Reading the binding surface of a Phytophthora PiggyBac domain

The surface our binder covered was a sheet with an exposed strand edge and a largely nonpolar face beside it. It belonged to a PiggyBac transposable element-derived protein domain-containing protein from Phytophthora.

The target sequence: MNALCPPSPTSPWRLVVTDRFYTSVKLALELLHRHFYITGTIKTDRSGYAKDVVTAKDYKAVNKKKVMVPPQGTIKLAQNKQFPQLTAAMWMDRTPVHLLSSGGSRKTATCVG

The starting 70-residue minibinder: LNMTLDDLNRILIRLFLLDGRRNFSRIIRRFRRFLRRKGLRFRIEKKRVDGKKVVIVIVENVPEVIFISQ

Co-folded model of the target and the binder:
Amino acid sequence: MNALCPPSPTSPWRLVVTDRFYTSVKLALELLHRHFYITGTIKTDRSGYAKDVVTAKDYKAVNKKKVMVPPQGTIKLAQNKQFPQLTAAMWMDRTPVHLLSSGGSRKTATCVG
Amino acid sequence: LNMTLDDLNRILIRLFLLDGRRNFSRIIRRFRRFLRRKGLRFRIEKKRVDGKKVVIVIVENVPEVIFISQ
Repeated sequence: MNALCPPSPTSPWRLVVTDRFYTSVKLALELLHRHFYITGTIKTDRSGYAKDVVTAKDYKAVNKKKVMVPPQGTIKLAQNKQFPQLTAAMWMDRTPVHLLSSGGSRKTATCVG
Repeated sequence: LNMTLDDLNRILIRLFLLDGRRNFSRIIRRFRRFLRRKGLRFRIEKKRVDGKKVVIVIVENVPEVIFISQ
């Protein structure tokens, strides 16, 4: 583990930002246990990543032109069904960019009950 | 004014969305610029842990942000 600080129940929460080579659902869960949230780009074949947002670039014919699908600027969001503290996101740049974040999803556990 | 972790997370997600190359150095630079524009004082620690580059941004009265990359 990146031993930045040993965990304890009273440790303050911190944010870890990772590149796609390190970001994973497994890491996100390990970090949550240690009071670290994560945000990072992710490879879509990582085990447990919410497949609802996984997007490949494609093209379709519109008036004899090939048009990128989905269009640039498209955003998809999904809460991980197995691990509700995790949010998956896709943003369409020239290619799709996939993100994993744990900080924003914690609110679903505190909804009015 | 205190920024929460949720505020920091939203800013960092936005920086990822704006940076089409997803270059960590550029994201860190833009994050530093954001902090300066907010009038926040911060320092940066760089180190290597298990062969990974770790950049820790320590902001006064705000939770730490830790960047980990190849």

The binder's third strand paired with the target's edge through backbone hydrogen bonds to L15, V17 and D19, while its first helix lay across the sheet, reaching target T39, W91 and L99. Every structure and every effect on binding that we will discuss was computed by a model that predicts and assesses interfaces, and none was measured. Each variant was built on the best design so far, which we will call the parent.

1. Carrying F67→L, the complex was predicted to be far less stable than the parent's. Binder F67, in the third strand, had rested against target V17, and with leucine the model could not place the binder reliably. Leucine is also hydrophobic, so the ring's size or flat shape probably mattered.

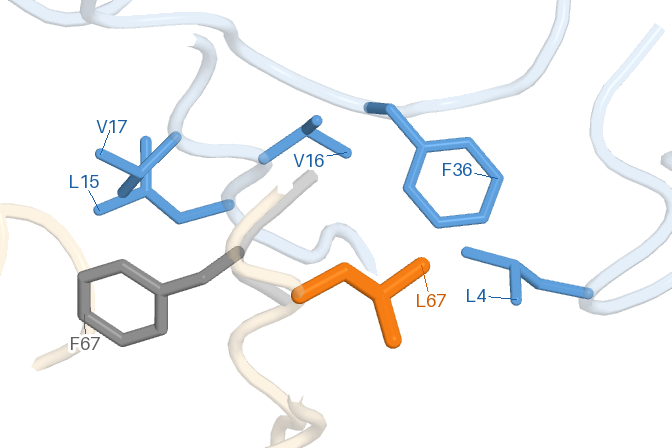
F67→L overlaid on the parent's pose near target L15, V16 and V17, with the old side chain gray, the new one orange and target residues blue. The close-ups each come from a single predicted structure, whose polar contacts are dashed; some don't hold up in repeat predictions, and the text doesn't count them.

2. The computed effect of L5→N with F67→M was strongly detrimental. No dependable arrangement emerged. In the first helix, binder L5 had touched target W13, R14, L15 and Y37, a patch that a small amide would presumably cover poorly. But the ring at binder position 67 was gone too, so either change could have been responsible.

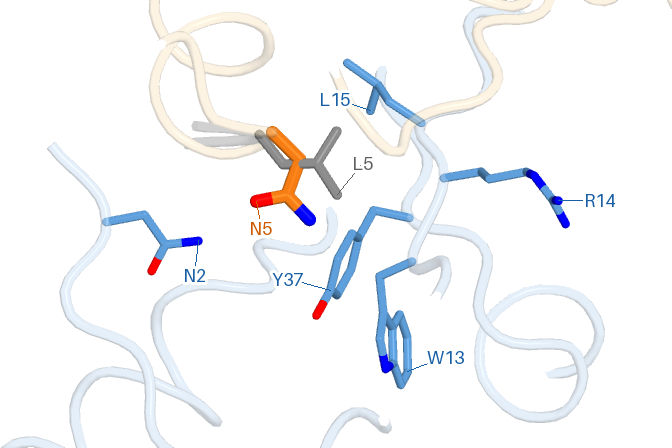
L5→N beside target W13, R14, L15 and Y37.

3. Grafting F24→M and F67→M onto the parent greatly loosened its predicted grip. Both methionines still reached target V17, and binder M24, in the second helix, kept target T18 but lost D19. Binder I68 also lost its backbone hydrogen bond to target D19. Flexible chains may have braced the strand pairing less well than rings.

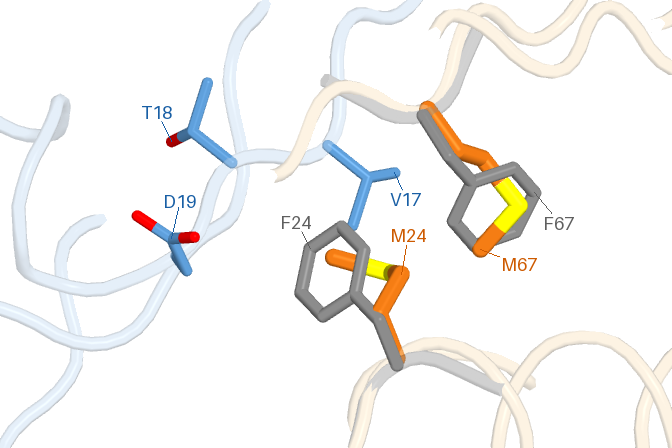
F24→M and F67→M with target V17, T18 and D19.

4. L12→Q with K52→N seemed to diminish predicted affinity sharply. Binder L12, in the first helix, had met target L15, and binder K52, in the second strand, had lain against target Y22. The variant's placement was uncertain, so we could only suspect the cost of burying an amide or of shortening the reach to the tyrosine.

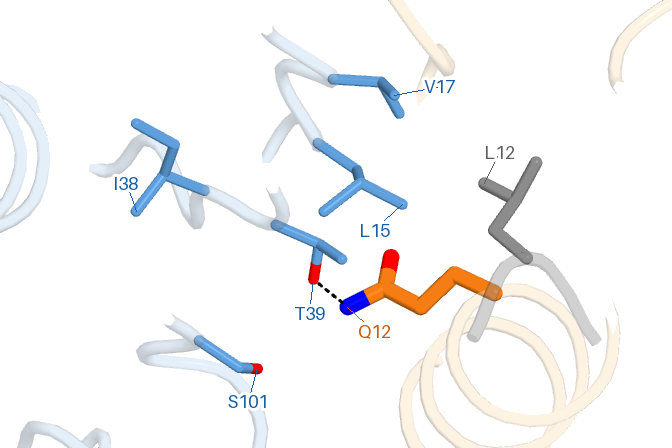
L12→Q near target L15, V17 and T39.

5. With V65→K and I66→F, the modelled complex appeared much less stable. Both changes lay in the pairing strand, where binder V65 had touched target L15 and binder I66 had nestled among target L4, V16 and F36. The model settled on no clear binding mode. Losing two β-branched residues, which favor strands, was one plausible cause.

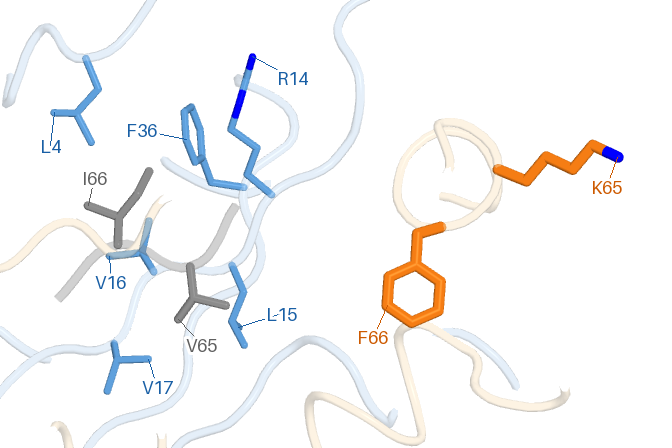
V65→K and I66→F overlaid on the parent's pose near target L15, V16 and F36.

6. The predicted effect of R22→L with I68→H was severely unfavorable. Binder R22 had stretched from a loop over target T41, W91 and V97, while binder I68 had covered target V16 within the strand pairing. Leucine is shorter than arginine and histidine more polar than isoleucine, but without a trustworthy structure we could not apportion the loss.

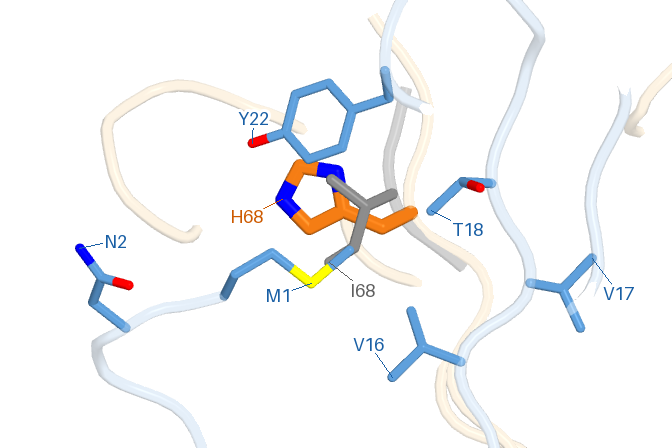
I68→H near target V16, V17 and Y22.

7. Introducing L12→W and F24→N weakened the computed hold considerably. Again the binder found no convincing position. Tryptophan may have crowded the space where binder L12 met target L15, and asparagine removed the ring that had spanned target V17, T18 and D19.

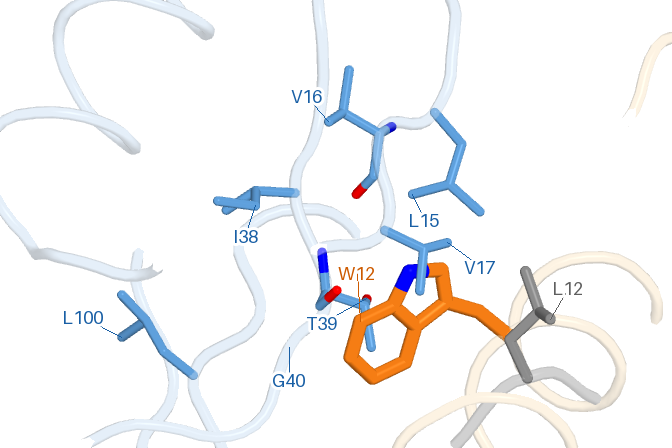
L12→W overlaid on the parent's pose near target L15, V17 and T39.

8. K47→A with S69→P was expected to cut affinity steeply. Binder K47, in the first strand, had made no consistent target contact, whereas binder S69 had touched target D19. Proline lacks a backbone NH and can disrupt a strand, which made it the likelier suspect, though the model offered no reliable structure to check.

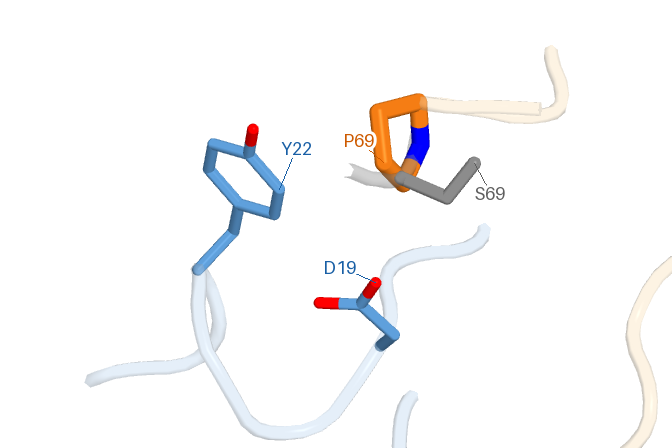
S69→P beside target D19 and Y22.

9. Carrying L18→E and K52→R, the complex was predicted to be more stable. Binder position 18, in the first helix, went from no lasting contact to just grazing target W91. Binder R52 stayed against target Y22, which binder I68 now reached in place of Q70, and binder P63 gained target R14. Arginine's flat guanidinium group may have suited the aromatic ring, but neither change was tested alone. Both were carried forward in the new parent.

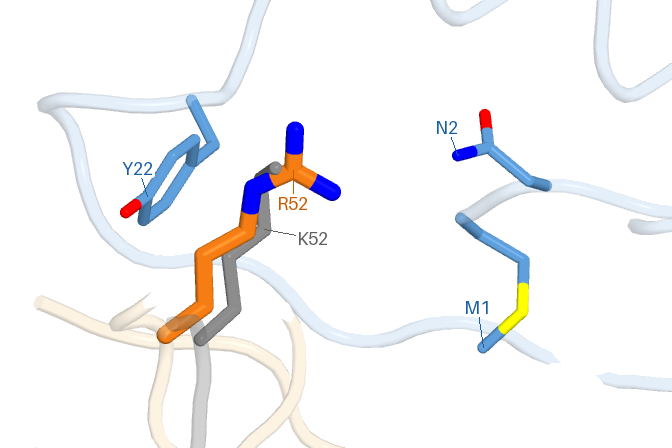
K52→R near target M1, N2 and Y22.

10. The modelled effect of R52→E was strongly detrimental. Glutamate still touched target Y22; elsewhere binder P63 lost target R14 and binder L12 gained target V17. Those small shifts hardly explained the drop. Since lysine and arginine had both served here, a long, positive side chain seemed preferable beside the tyrosine.

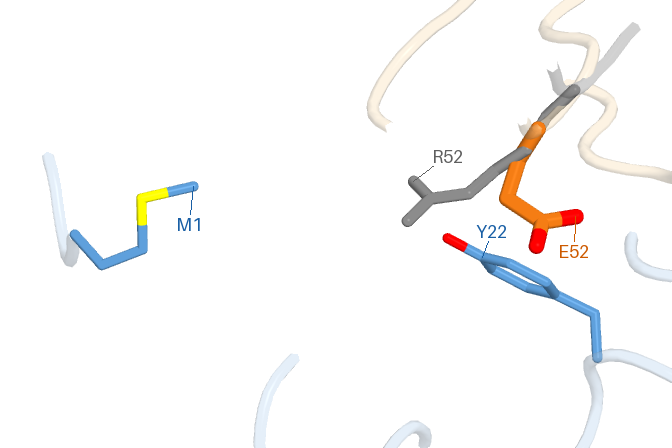
R52→E near target M1 and Y22.

11. Grafting on L5→I and I66→V loosened the predicted grip markedly. Binder I5 kept target R14 and L15 and added W13 and Y37. Binder V66 preserved the backbone bonds but exchanged target F36 for M1. The shorter side chain may have underfilled its site, although the new branching in the helix could also have cost something.

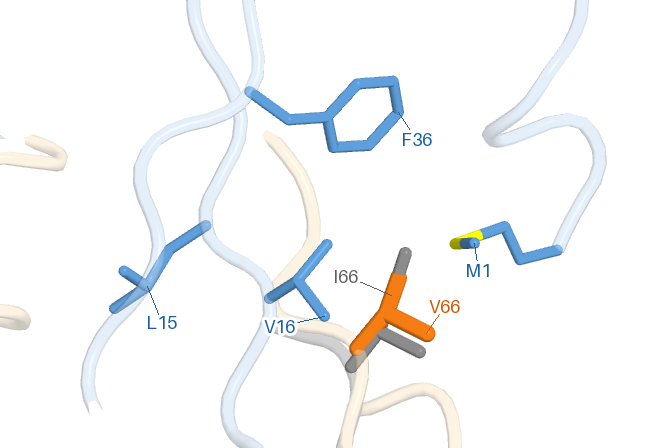
I66→V among target M1, L15, V16 and F36.

12. L17→R seemed to enhance predicted affinity. In the first helix, binder L17 had touched target W91 and L99, and arginine kept only the tryptophan. Nearby, binder R22 gained a salt bridge to target D93. We could infer a benefit from that bridge, or from a cation beside an aromatic ring. This variant became the parent.

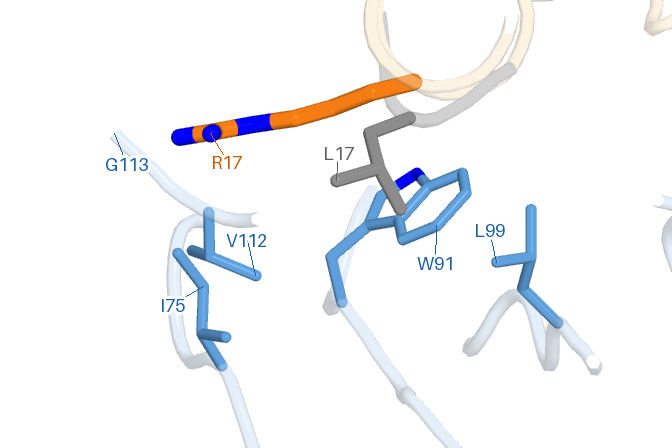
L17→R near target I75, W91 and L99.

13. With S69→D, the computed complex appeared far less stable than the parent's. Serine had touched target D19, but aspartate held no steady contact. The binder shifted, and its V65 came away from target L15. Repulsion between the two aspartates was the natural reading.

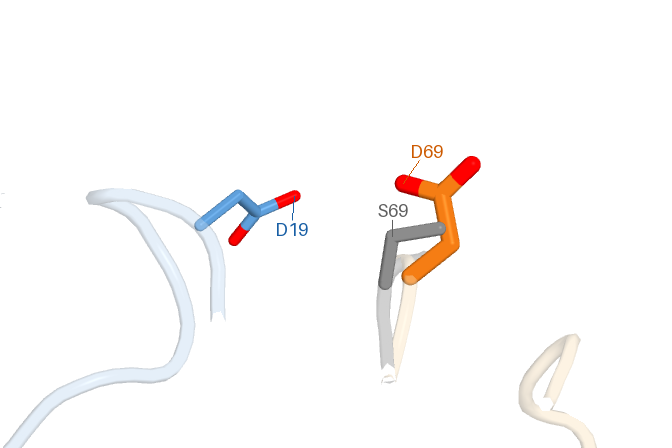
S69→D beside target D19.

14. The predicted effect of F16→L was unfavorable. At this first-helix position, leucine retained target V17, T39, G40, T41 and L99 but no longer reached W91. Binder I13 lost target L99, binder V65 lost target L15, and the bridge to target D93 disappeared. The larger ring probably helped seat the whole helix.

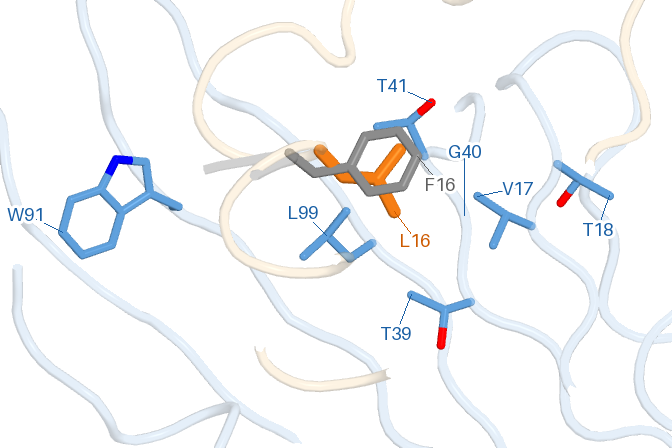
F16→L among target V17, T39, T41, W91 and L99.

15. Adding L12→V and F67→Y greatly weakened the modelled hold. The binder moved, and its Y67 left target V17 for Q85 and G103, hydrogen bonding to the glycine's backbone. Binder V12 met target V17 and T39, where leucine had only brushed L15 and V17, and binder R21 came near the like-charged target R20. The hydroxyl may have favored this new placement, though the valine could have contributed.

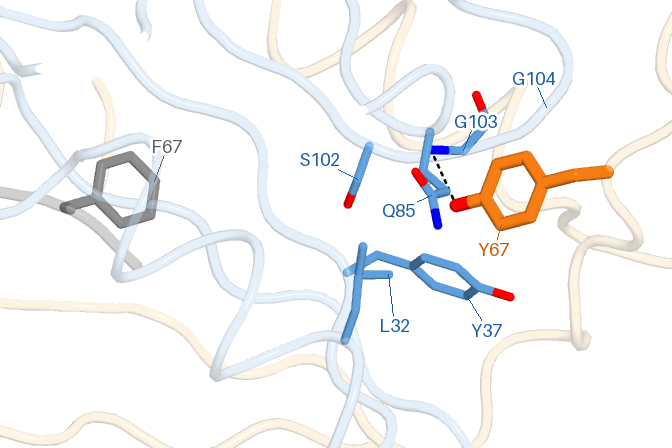
F67→Y near target Q85 and G103, with the parent overlaid on the variant's pose.

16. R17→I with Q70→V was predicted to diminish affinity substantially. Binder I17 still touched target W91, but binder R22 lost its bridge to target D93 and binder I13 lost target L99. The binder's terminal V70 kept its backbone bond to target D19 while giving up F21. Losses at both sites left the cause unresolved.

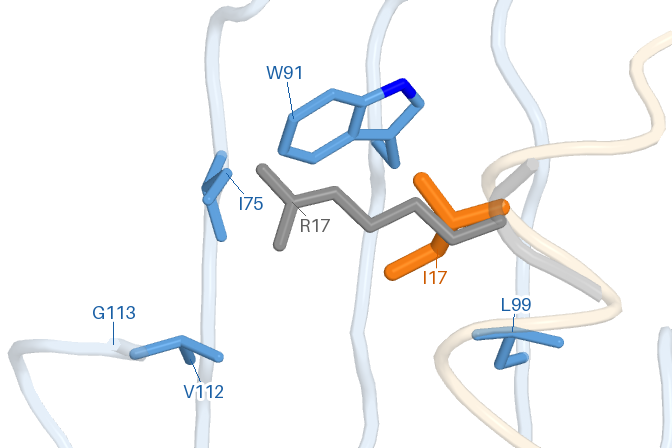
R17→I near target I75, W91 and L99.

17. Carrying N9→F, the complex appeared far less stable in the prediction. In the first helix, binder N9 had touched target L15 and hydrogen bonded to target T39. Phenylalanine lay against target T39, S101 and G104 but could not make that bond, and the bridge to target D93 went too. This site apparently suited a small polar group better than a bulky ring.

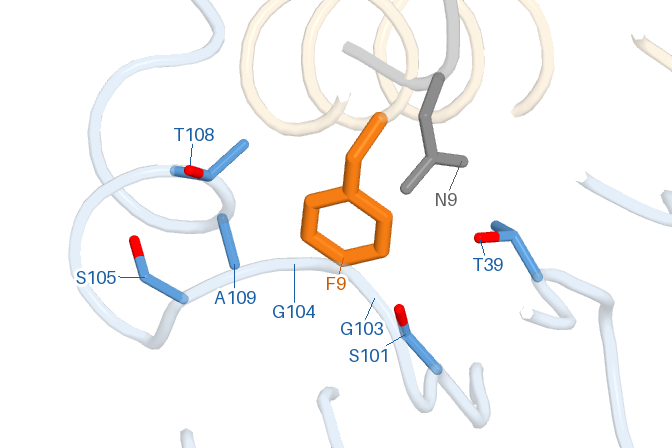
N9→F near target T39, S101 and G104.

18. The computed effect of L5→Q with R22→N was heavily detrimental. Binder Q5 kept target L15 and Y37 but lost R14. Binder N22 hydrogen bonded to target T41, giving up the D93 salt bridge and the contact with V97. The new bond evidently did not offset the pair's combined losses.

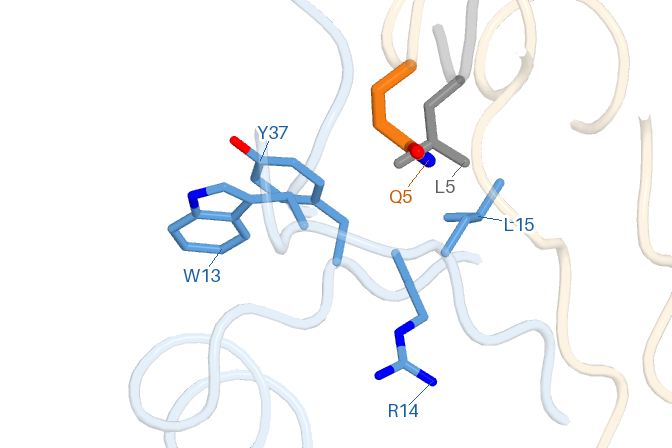
L5→Q beside target W13, R14, L15 and Y37.

The best design overall was variant 12, which carried L17→R, L18→E and K52→R. It was predicted to bind far better than the start, with a confidently modelled interface.

Its sequence: LNMTLDDLNRILIRLFREDGRRNFSRIIRRFRRFLRRKGLRFRIEKKRVDGRKVVIVIVENVPEVIFISQ

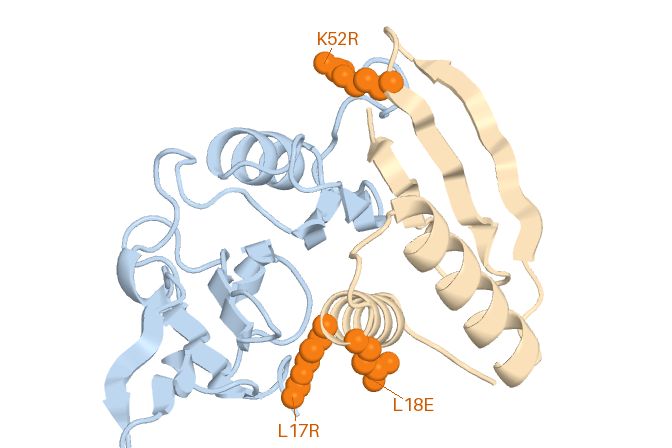
The final complex, with the target pale blue, the binder pale orange and side chains that differ from the start as orange spheres.

So what did this target want? The predictions favored a binder strand, positions 64 to 70, paired along the target's edge from L15 to D19, with binder E64 bridging to target R14. Single changes supported phenylalanine at binder 67 over target V17 and at binder 16 reaching target W91, along with a hydrogen-bonding asparagine at binder 9 facing target T39. They also favored arginine over leucine at binder 17, beside target W91, and over glutamate at binder 52, beside target Y22.

On the weaker evidence of paired changes, the predictions favored keeping hydrophobic side chains at binder L5, L12, F24, V65, I66 and I68, and keeping binder R22 within reach of target D93. They argued against an acid, and probably a proline, at binder 69 facing target D19, against a bulky ring at binder 9, and against trading the interface phenylalanines for smaller or more flexible side chains.